# Filling a Greasy Cleft Beside an Asparagine-Rich Loop

The target is a DUF2141 domain-containing protein from Phyllobacteriaceae, and the binder is a nanobody, a single antibody domain. The chosen site poses a mixed chemical problem. Strands offer a greasy surface of alanine, leucine, valine and isoleucine, while the neighboring loops present glycine, several asparagines and a lysine. A binder has to bury hydrophobic groups in one place and satisfy polar groups and a positive charge close by.

The structures and the rankings of binding described here are all computed; no experiment has tested them. Residues are numbered sequentially along each chain, not by an antibody scheme.

Target sequence: MKRTALGLALLLPVTTAHAGDLVVEVSGLRNNQGSLALCVTADPAGFPGCNKAATQRVIPAAQARRPITFPNLPAGTYAVAVIHDENNNGKLDTNFVGIPKEGIAVSNNAVPKFSAPKFRDAGFVLGKQRVTQRVRVVYW

Starting binder: DVQLQESGGGLVQAGGSLRLSCAASGSLSSGMAVGWWRQAPGKEREFVARILAGGSTKLADSVKGRFTISIDSAENTLALQMNRLKPEDTAVYYCFAGFFSDYWGQGTQVTVSS

Predicted structure:
Amino acid sequence: MKRTALGLALLLPVTTAHAGDLVVEVSGLRNNQGSLALCVTADPAGFPGCNKAATQRVIPAAQARRPITFPNLPAGTYAVAVIHDENNNGKLDTNFVGIPKEGIAVSNNAVPKFSAPKFRDAGFVLGKQRVTQRVRVVYW
Amino acid sequence: DVQLQESGGGLVQAGGSLRLSCAASGSLSSGMAVGWWRQAPGKEREFVARILAGGSTKLADSVKGRFTISIDSAENTLALQMNRLKPEDTAVYYCFAGFFSDYWGQGTQVTVSS
Repeated sequence: MKRTALGLALLLPVTTAHAGDLVVEVSGLRNNQGSLALCVTADPAGFPGCNKAATQRVIPAAQARRPITFPNLPAGTYAVAVIHDENNNGKLDTNFVGIPKEGIAVSNNAVPKFSAPKFRDAGFVLGKQRVTQRVRVVYW
Repeated sequence: DVQLQESGGGLVQAGGSLRLSCAASGSLSSGMAVGWWRQAPGKEREFVARILAGGSTKLADSVKGRFTISIDSAENTLALQMNRLKPEDTAVYYCFAGFFSDYWGQGTQVTVSS
């Protein structure tokens, strides 16, 4: 006697952490000198300061015409900040009143005229699908 | 937040060497530039050197060939090896970590006598 047991397959909930790719395309550089520093953060308190960033990158400004890919980011709401460090000294230079002497960009092109960029305005949702952020560097 | 503390400053004869160290407390991220600036009496603070997480360095022209910047990631410290010191290297040396937020140490005095 062969007993064929039809096993009931329990559909356990599978929590899959899904990740997507972020591509940043930078435009509006006034020159190819120095470096671009890029910050990708999901922490509103860290933006634009980039403390506890999800990921960061520094590239030569001369390579900025190529898309910059941040692969395998966990799903969430992110913001991007970009600094053009033209003299390559490792900081954002400012004038006497604190206005940047060098270029900046943020996601959604949400650079305010008279204040620091805000996570609320620069935020975007990243899921499984690739997201492309096309940002334009602003100078003063 | 990051807190930075310099050490290794002092008095040295011209032609001598010093090694500055900077201990970091808190999170240094791979997207920060870490480095050294200096301020001579009556002058503005000026760039000396910085290093990126990937090991890329930049030094000011006035110190190229004499100074070397390095990072010890196991000890979370930054170093500046200063060789062939000149009286014009006399300054307060500040550790910094930068790009998106600027963090400064309190400074250490370096005095080079002729």

In the starting model, the third binding loop (CDR3) does much of the work. Binder Phe100 sits among target residues Ala37, Leu38, Cys39, Gly49, Cys50, Ala81 and Ile83. Its neighbor Phe99 lies against Ala37, Val58, Asp85 and Gly90, Phe96 covers Gly90 and Lys91, and Asp102 forms a salt bridge with Lys91. From the second loop (CDR2), Arg50 hydrogen-bonds to Asn88. This design is the first reference.

## S101E

S101E vs. the reference (binding): a predicted advantage to the reference, which stays in place. Binder Ser101, in CDR3, only grazes the target's Gly49. The model finds no reliable placement for the variant, so new contacts cannot be read. A likely cost is a long, charged side chain where a small one sat lightly.

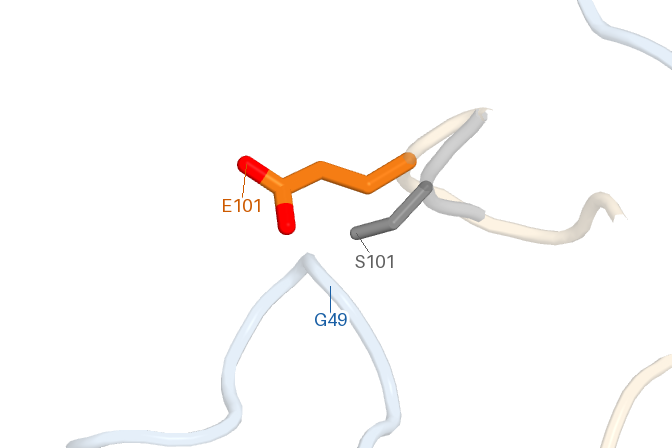
S101E laid onto the earlier design's pose, with the old side chain in gray, the new one in orange and the target's Gly49 in blue. Dashes in these pictures mark polar contacts in a single prediction; only those that persist from model to model count as bonds in the text.

## S101R

Following S101R, the binder is predicted to bind the target more weakly, and the reference is unchanged. The same light touch on Gly49 is at stake, and again no dependable pose emerges. Arginine carries the opposite charge to glutamate, so bulk may matter here more than the sign of the charge.

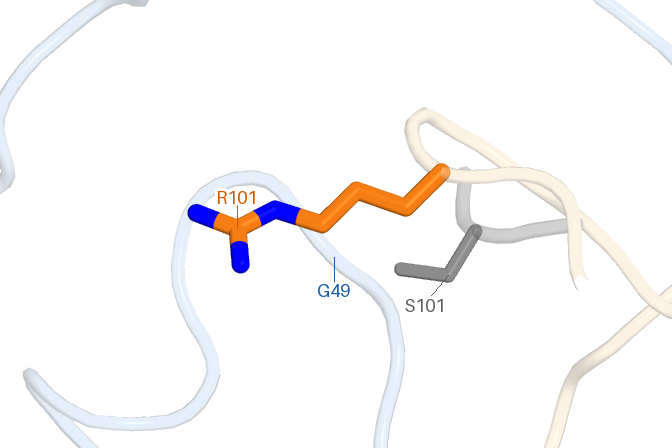
Close-up of S101R beside the target's Gly49.

## F96Y + G98R + F99Y + F100V

This four-part mutation is predicted to destabilize the complex with the target, so none of it is kept. It alters three CDR3 aromatics, plus Gly98, which lies near the target's Gly90. The variant has no trustworthy pose. Valine is much smaller than phenylalanine and may leave the greasy pocket around position 100 underfilled, but the four changes cannot be separated here.

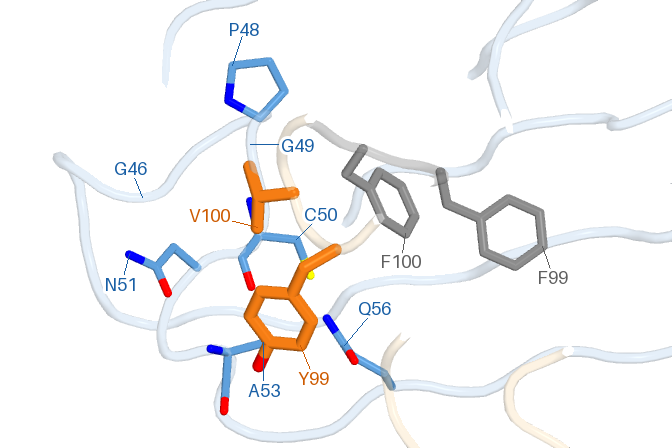
F99Y and F100V laid onto the earlier design's pose, near target residues including Gly49, Cys50 and Gln56.

## F99Y

F99Y in the binder, when compared with the reference, produces tighter predicted binding, and Tyr99 is carried forward. The ring keeps its contacts with the target's Ala37, Val58, Asp85 and Gly90, and now also reaches Ile83 and Lys91. Tyrosine adds a hydroxyl to the same aromatic ring, and the new hydrogen bond to Asp85 probably accounts for the gain. This change alone therefore does not explain the failure of the previous set.

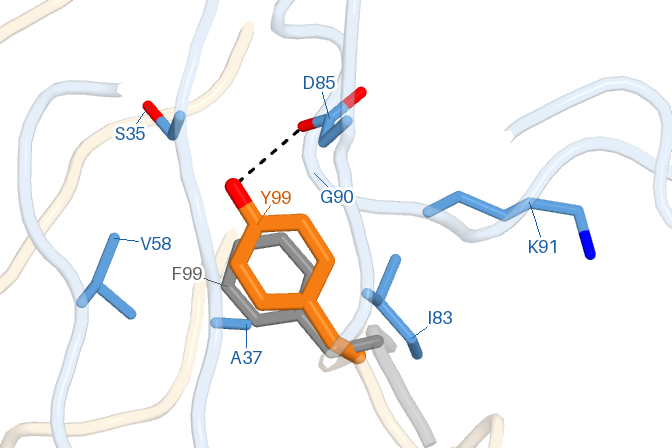
Close-up of F99Y with target residues including Ala37, Ile83, Asp85 and Lys91.

## D102Y

Following D102Y, the binder–target complex shows severely impaired binding in the prediction, and Asp102 stays. In the reference, this CDR3 aspartate forms a salt bridge with the target's Lys91. Tyrosine has no negative charge to offer that lysine, which is the likely reason for the large loss. The variant's own contacts cannot be read with confidence.

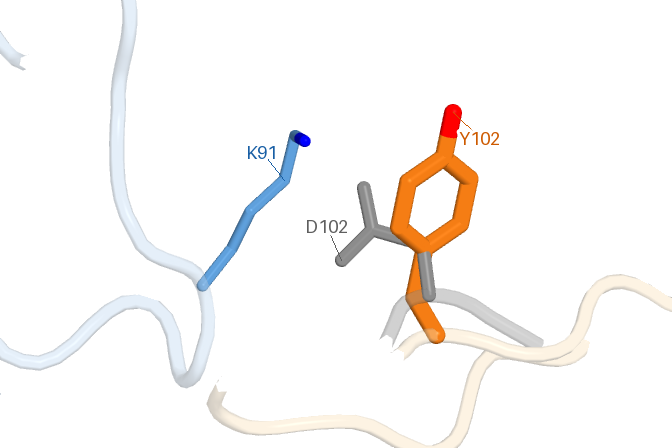
D102Y laid onto the earlier design's pose beside the target's Lys91.

## F100L

Tagged F100L; the binder is now predicted to bind the target far less readily, and Phe100 is retained. This residue touches seven target residues, from Ala37 on the strands to Cys50 in the loop. Leucine is also hydrophobic, but it is smaller and lacks the flat ring, so it probably fills the pocket less completely. No settled pose is available to confirm this.

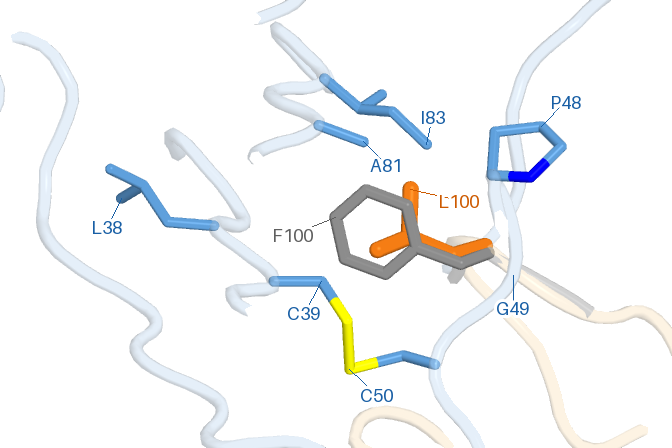
Close-up of F100L among target residues including Leu38, Gly49, Cys50 and Ile83.

## G98S + Y99E + S101R + Y103K

G98S + Y99E + S101R + Y103K vs. the reference (binding): a large predicted advantage to the reference, which remains. All four positions lie in CDR3, but only Tyr99 has substantial contacts, including its hydrogen bond to the target's Asp85. Glutamate would place a negative charge near that aspartate, a plausible source of repulsion. The pose is unreliable, and the individual contributions are unresolved.

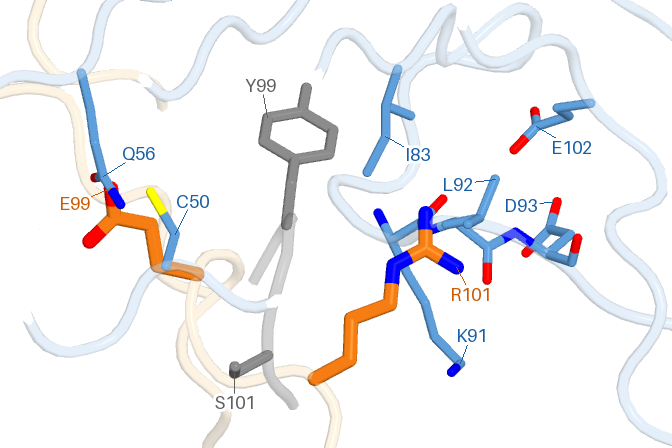
Y99E and S101R laid onto the earlier design's pose, near target residues including Cys50, Ile83 and Lys91.

## Y99E + S101Q + D102L

Following Y99E + S101Q + D102L, the binder is predicted to bind the target much more weakly, and the set is dropped. It removes the aromatic ring at position 99 and the acid that pairs with the target's Lys91. Losing that charge pairing is a likely contributor, in keeping with D102Y, though no firm pose shows how the losses divide.

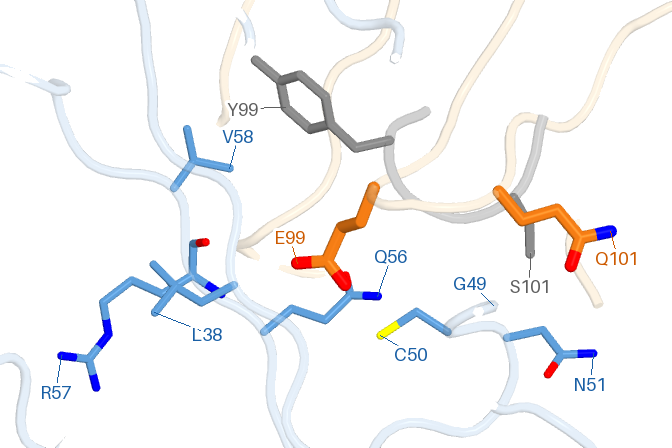
Y99E and S101Q laid onto the earlier design's pose, near target residues including Gly49, Cys50 and Val58.

## G31H + G98V + Y99N

This triple mutation is predicted to destabilize the complex with the target strongly, and the reference stands. Gly31, in the first loop (CDR1), brushes the target's Gln56, Arg57 and Val58, and Gly98 brushes Gly90; Tyr99 is far more engaged. Asparagine is polar but has no ring to cover the greasy strands, which may explain much of the loss. The model gives no clear replacement contacts.

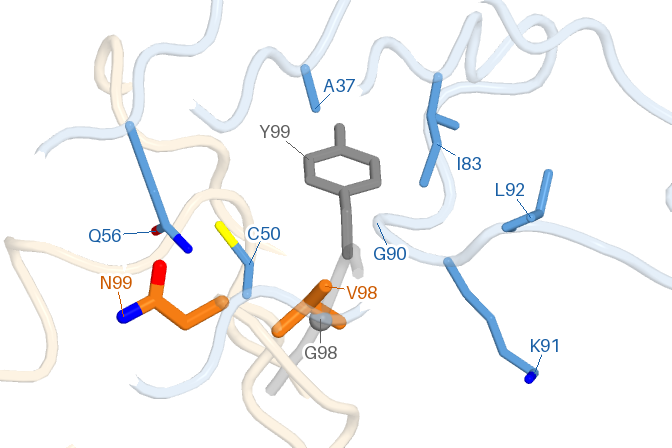
Y99N and G98V laid onto the earlier design's pose, near target residues including Ala37, Ile83 and Gly90.

## S30Y + S101E + D102E

S30Y + S101E + D102E in the binder, when compared with the reference, produces tighter predicted binding, and all three mutations are carried forward. Tyr30 makes a backbone hydrogen bond to the target's Gln56. Glu101 lies against Gly49, Cys50 and Asn51, and its side chain hydrogen-bonds to the backbone of Cys50 and Asn51. Glu102 keeps the salt bridge with Lys91 and adds packing against it.

S101E alone ranked worse in the earlier background, so its acceptability seems to depend on context. Which partner matters is not shown.

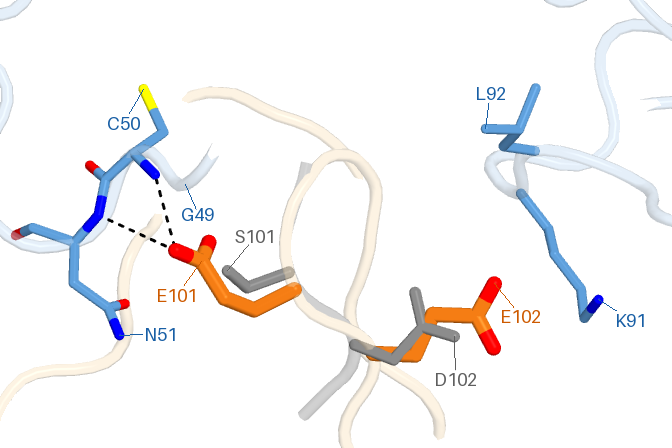
Close-up of S101E and D102E with target residues including Gly49, Cys50, Asn51 and Lys91.

## G31N + M32Q + V34L + K58Y

Following G31N + M32Q + V34L + K58Y, the binder–target complex shows improved binding in the prediction, and the whole set is kept. The contacts offer little explanation. Gln32 touches the target's Gln56 and Val58 just as Met32 did, while Asn31 and Leu34 make no steady contact. Tyr58 still packs on Asn88 but gives up lysine's hydrogen bond to the backbone of Asn87. Arg50 gains packing on Asn88. No single mutation can be credited.

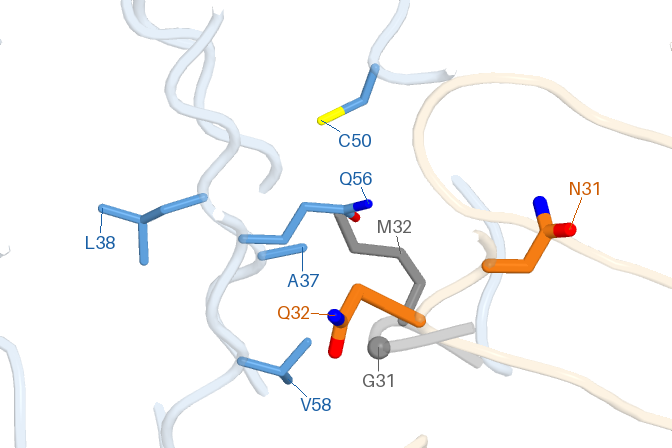
Close-up of M32Q and G31N near target residues including Leu38, Gln56 and Val58.

## F96K + F100L + E102S

Tagged F96K + F100L + E102S; the binder is now predicted to bind the target far less readily, and none of the set is adopted. It replaces two CDR3 aromatics and removes the acid facing the target's Lys91. F100L was already costly alone in an earlier background, and serine cannot supply the lost charge. The pose is too uncertain to apportion the damage.

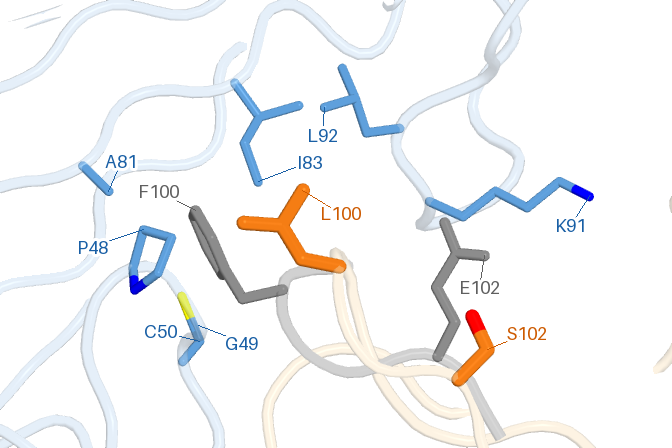
Close-up of F100L and E102S with target residues including Gly49, Cys50, Ile83 and Lys91.

## R50N + Y99L + F100V + E101H

R50N + Y99L + F100V + E101H vs. the reference (binding): a large predicted advantage to the reference, which is unchanged. Four well-connected residues change together: Arg50 at the target's Asn88, Tyr99 at Asp85, Phe100 in the greasy pocket and Glu101 at Cys50 and Asn51. The loss of both aromatic rings probably contributes, but without a confident pose the shares remain unknown.

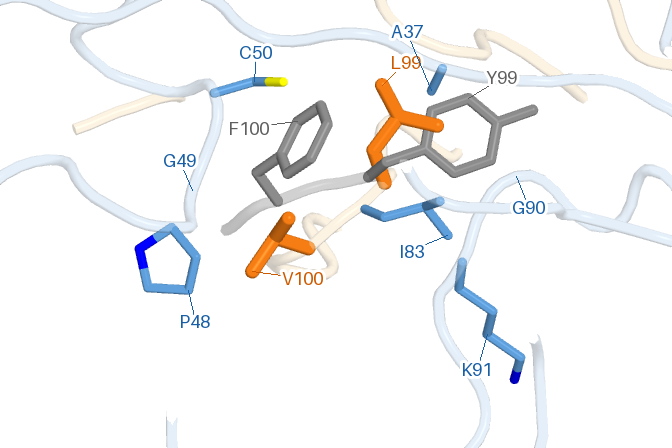
Close-up of Y99L and F100V with target residues including Ala37, Cys50, Ile83 and Gly90.

## R50I

Following R50I, the binder is predicted to bind the target much more weakly, and Arg50 stays. The arginine hydrogen-bonds to both the side chain and the backbone of the target's Asn88, and packs on Asn88, Asn89 and Gly90. Isoleucine retains only the packing on Gly90. Its hydrocarbon side chain cannot form hydrogen bonds, which likely explains the large loss beside this polar loop.

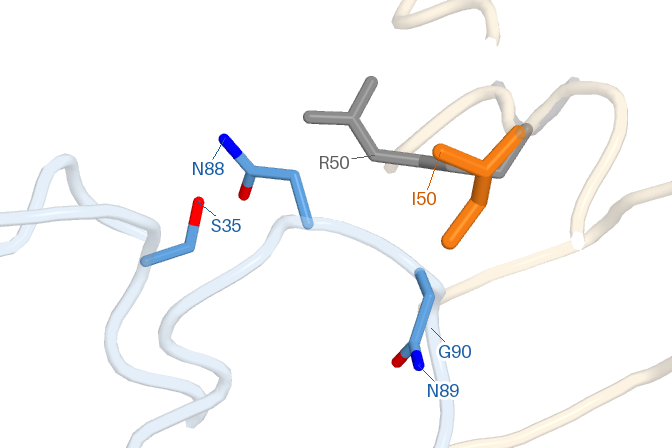
Close-up of R50I with target residues Ser35, Asn88, Asn89 and Gly90.

## F96K

This single mutation is predicted to destabilize the complex with the target strongly, and Phe96 is retained. The phenylalanine lies against the target's Gly90 and Lys91. A binder lysine there would bring a second positive charge close to Lys91, so repulsion is a reasonable inference, although no reliable pose is found.

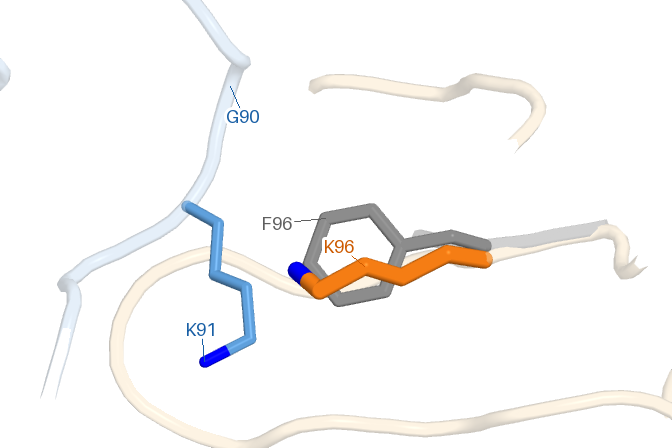
F96K laid onto the earlier design's pose, with target residues Gly90 and Lys91.

## F96W

F96W in the binder, when compared with the reference, produces much looser predicted binding, and Phe96 again stays. Tryptophan preserves aromatic character, so aromaticity alone is evidently not enough in the model. Its larger ring system may not fit against the target's Gly90 and Lys91, but the variant has no dependable pose to show the problem.

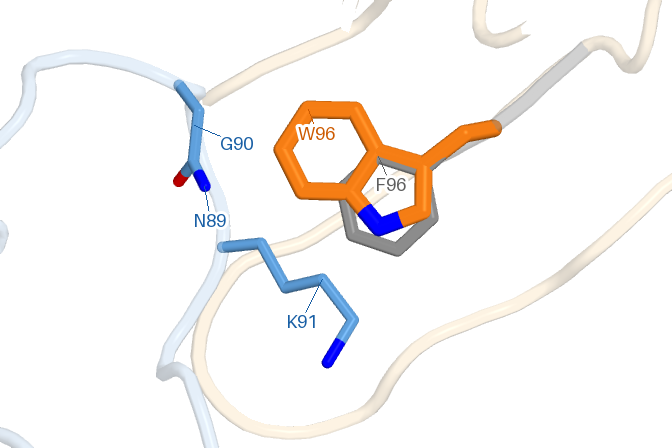
F96W laid onto the earlier design's pose, with target residues Asn89, Gly90 and Lys91.

## A53H

Following A53H, the binder–target complex shows improved binding in the prediction, and His53 is carried forward. Neither alanine nor histidine at this CDR2 position has a steady contact with the target. The one recorded gain is elsewhere: binder Ser29 makes a backbone hydrogen bond to the target's Gln56. How the histidine might bring this about is not evident from the contacts.

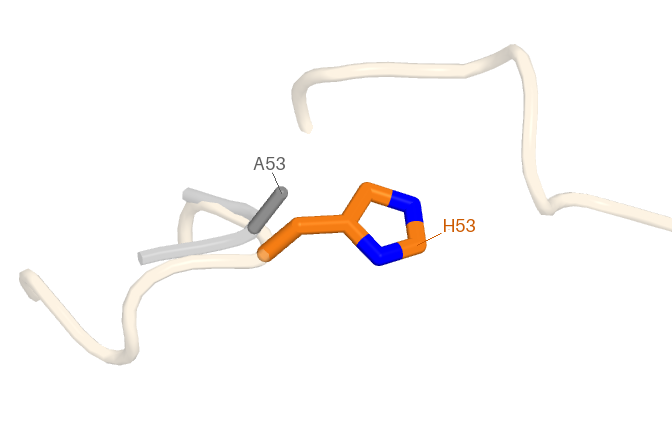
Close-up of A53H, where no target residue is close enough to be drawn.

## Y30D + A33S + L52Y + F100M

Tagged Y30D + A33S + L52Y + F100M; the binder is now predicted to bind the target far less readily, and the reference is retained. Asp30 only skims the target's Cys50 and Asn51, where Tyr30 packed on Asn51, Lys52 and Ala53. Ser33 gains a hydrogen bond to the backbone of Gly90, and Tyr52 keeps the contact with Val58. Met100, however, touches only Pro48 and Ile83. Without an aromatic ring, it probably fills the pocket less well, though the set does not isolate its effect.

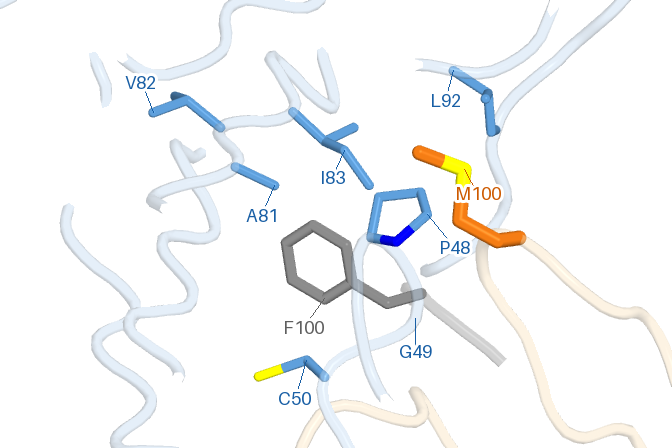
Close-up of F100M with target residues including Pro48, Gly49, Cys50 and Ile83.

## The resulting design

The best design is therefore the A53H variant, which also carries S30Y, G31N, M32Q, V34L, K58Y, F99Y, S101E and D102E. It is predicted to bind far better than the starting binder, with a confidently modelled interface.

Final binder: DVQLQESGGGLVQAGGSLRLSCAASGSLSYNQALGWWRQAPGKEREFVARILHGGSTYLADSVKGRFTISIDSAENTLALQMNRLKPEDTAVYYCFAGYFEEYWGQGTQVTVSS

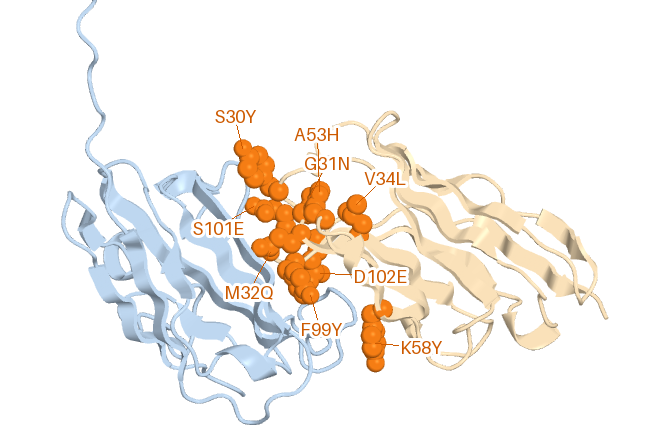
The whole final complex, with the target in pale blue, the binder in pale orange and the side chains that differ from the start as orange spheres.

## What this target wants from a binder

The predictions favor an aromatic core in CDR3. Phenylalanine at position 100 suits the greasy pocket: leucine alone is much worse, and sets containing leucine, valine or methionine also fail. At position 99, tyrosine surpasses phenylalanine, combining a ring with a hydrogen bond to the target's Asp85. Glutamate, asparagine and leucine there appear only in losing sets. Position 96 favors phenylalanine itself; lysine and tryptophan each fail alone, and tyrosine fails in company.

Around this core, charge and polarity need to match the target. Position 102 favors an acid facing Lys91, while position 50 favors arginine, which hydrogen-bonds to Asn88. Glutamate at position 101 looks useful only in the right background, since it loses alone but belongs to a winning set with Tyr30 and Glu102.

The evidence is softer elsewhere. Tyr30, Asn31, Gln32, Leu34 and Tyr58 arrived in groups, so their separate values are unknown. His53 helps alone, without a direct contact to explain it. Replacements of Gly98 appear only in losing sets, which advises caution but proves no fault.

The predictions therefore favor keeping the aromatic core, the acid facing Lys91 and the arginine at Asn88. They advise against shrinking Phe100, enlarging Phe96 or placing a positive charge at position 96.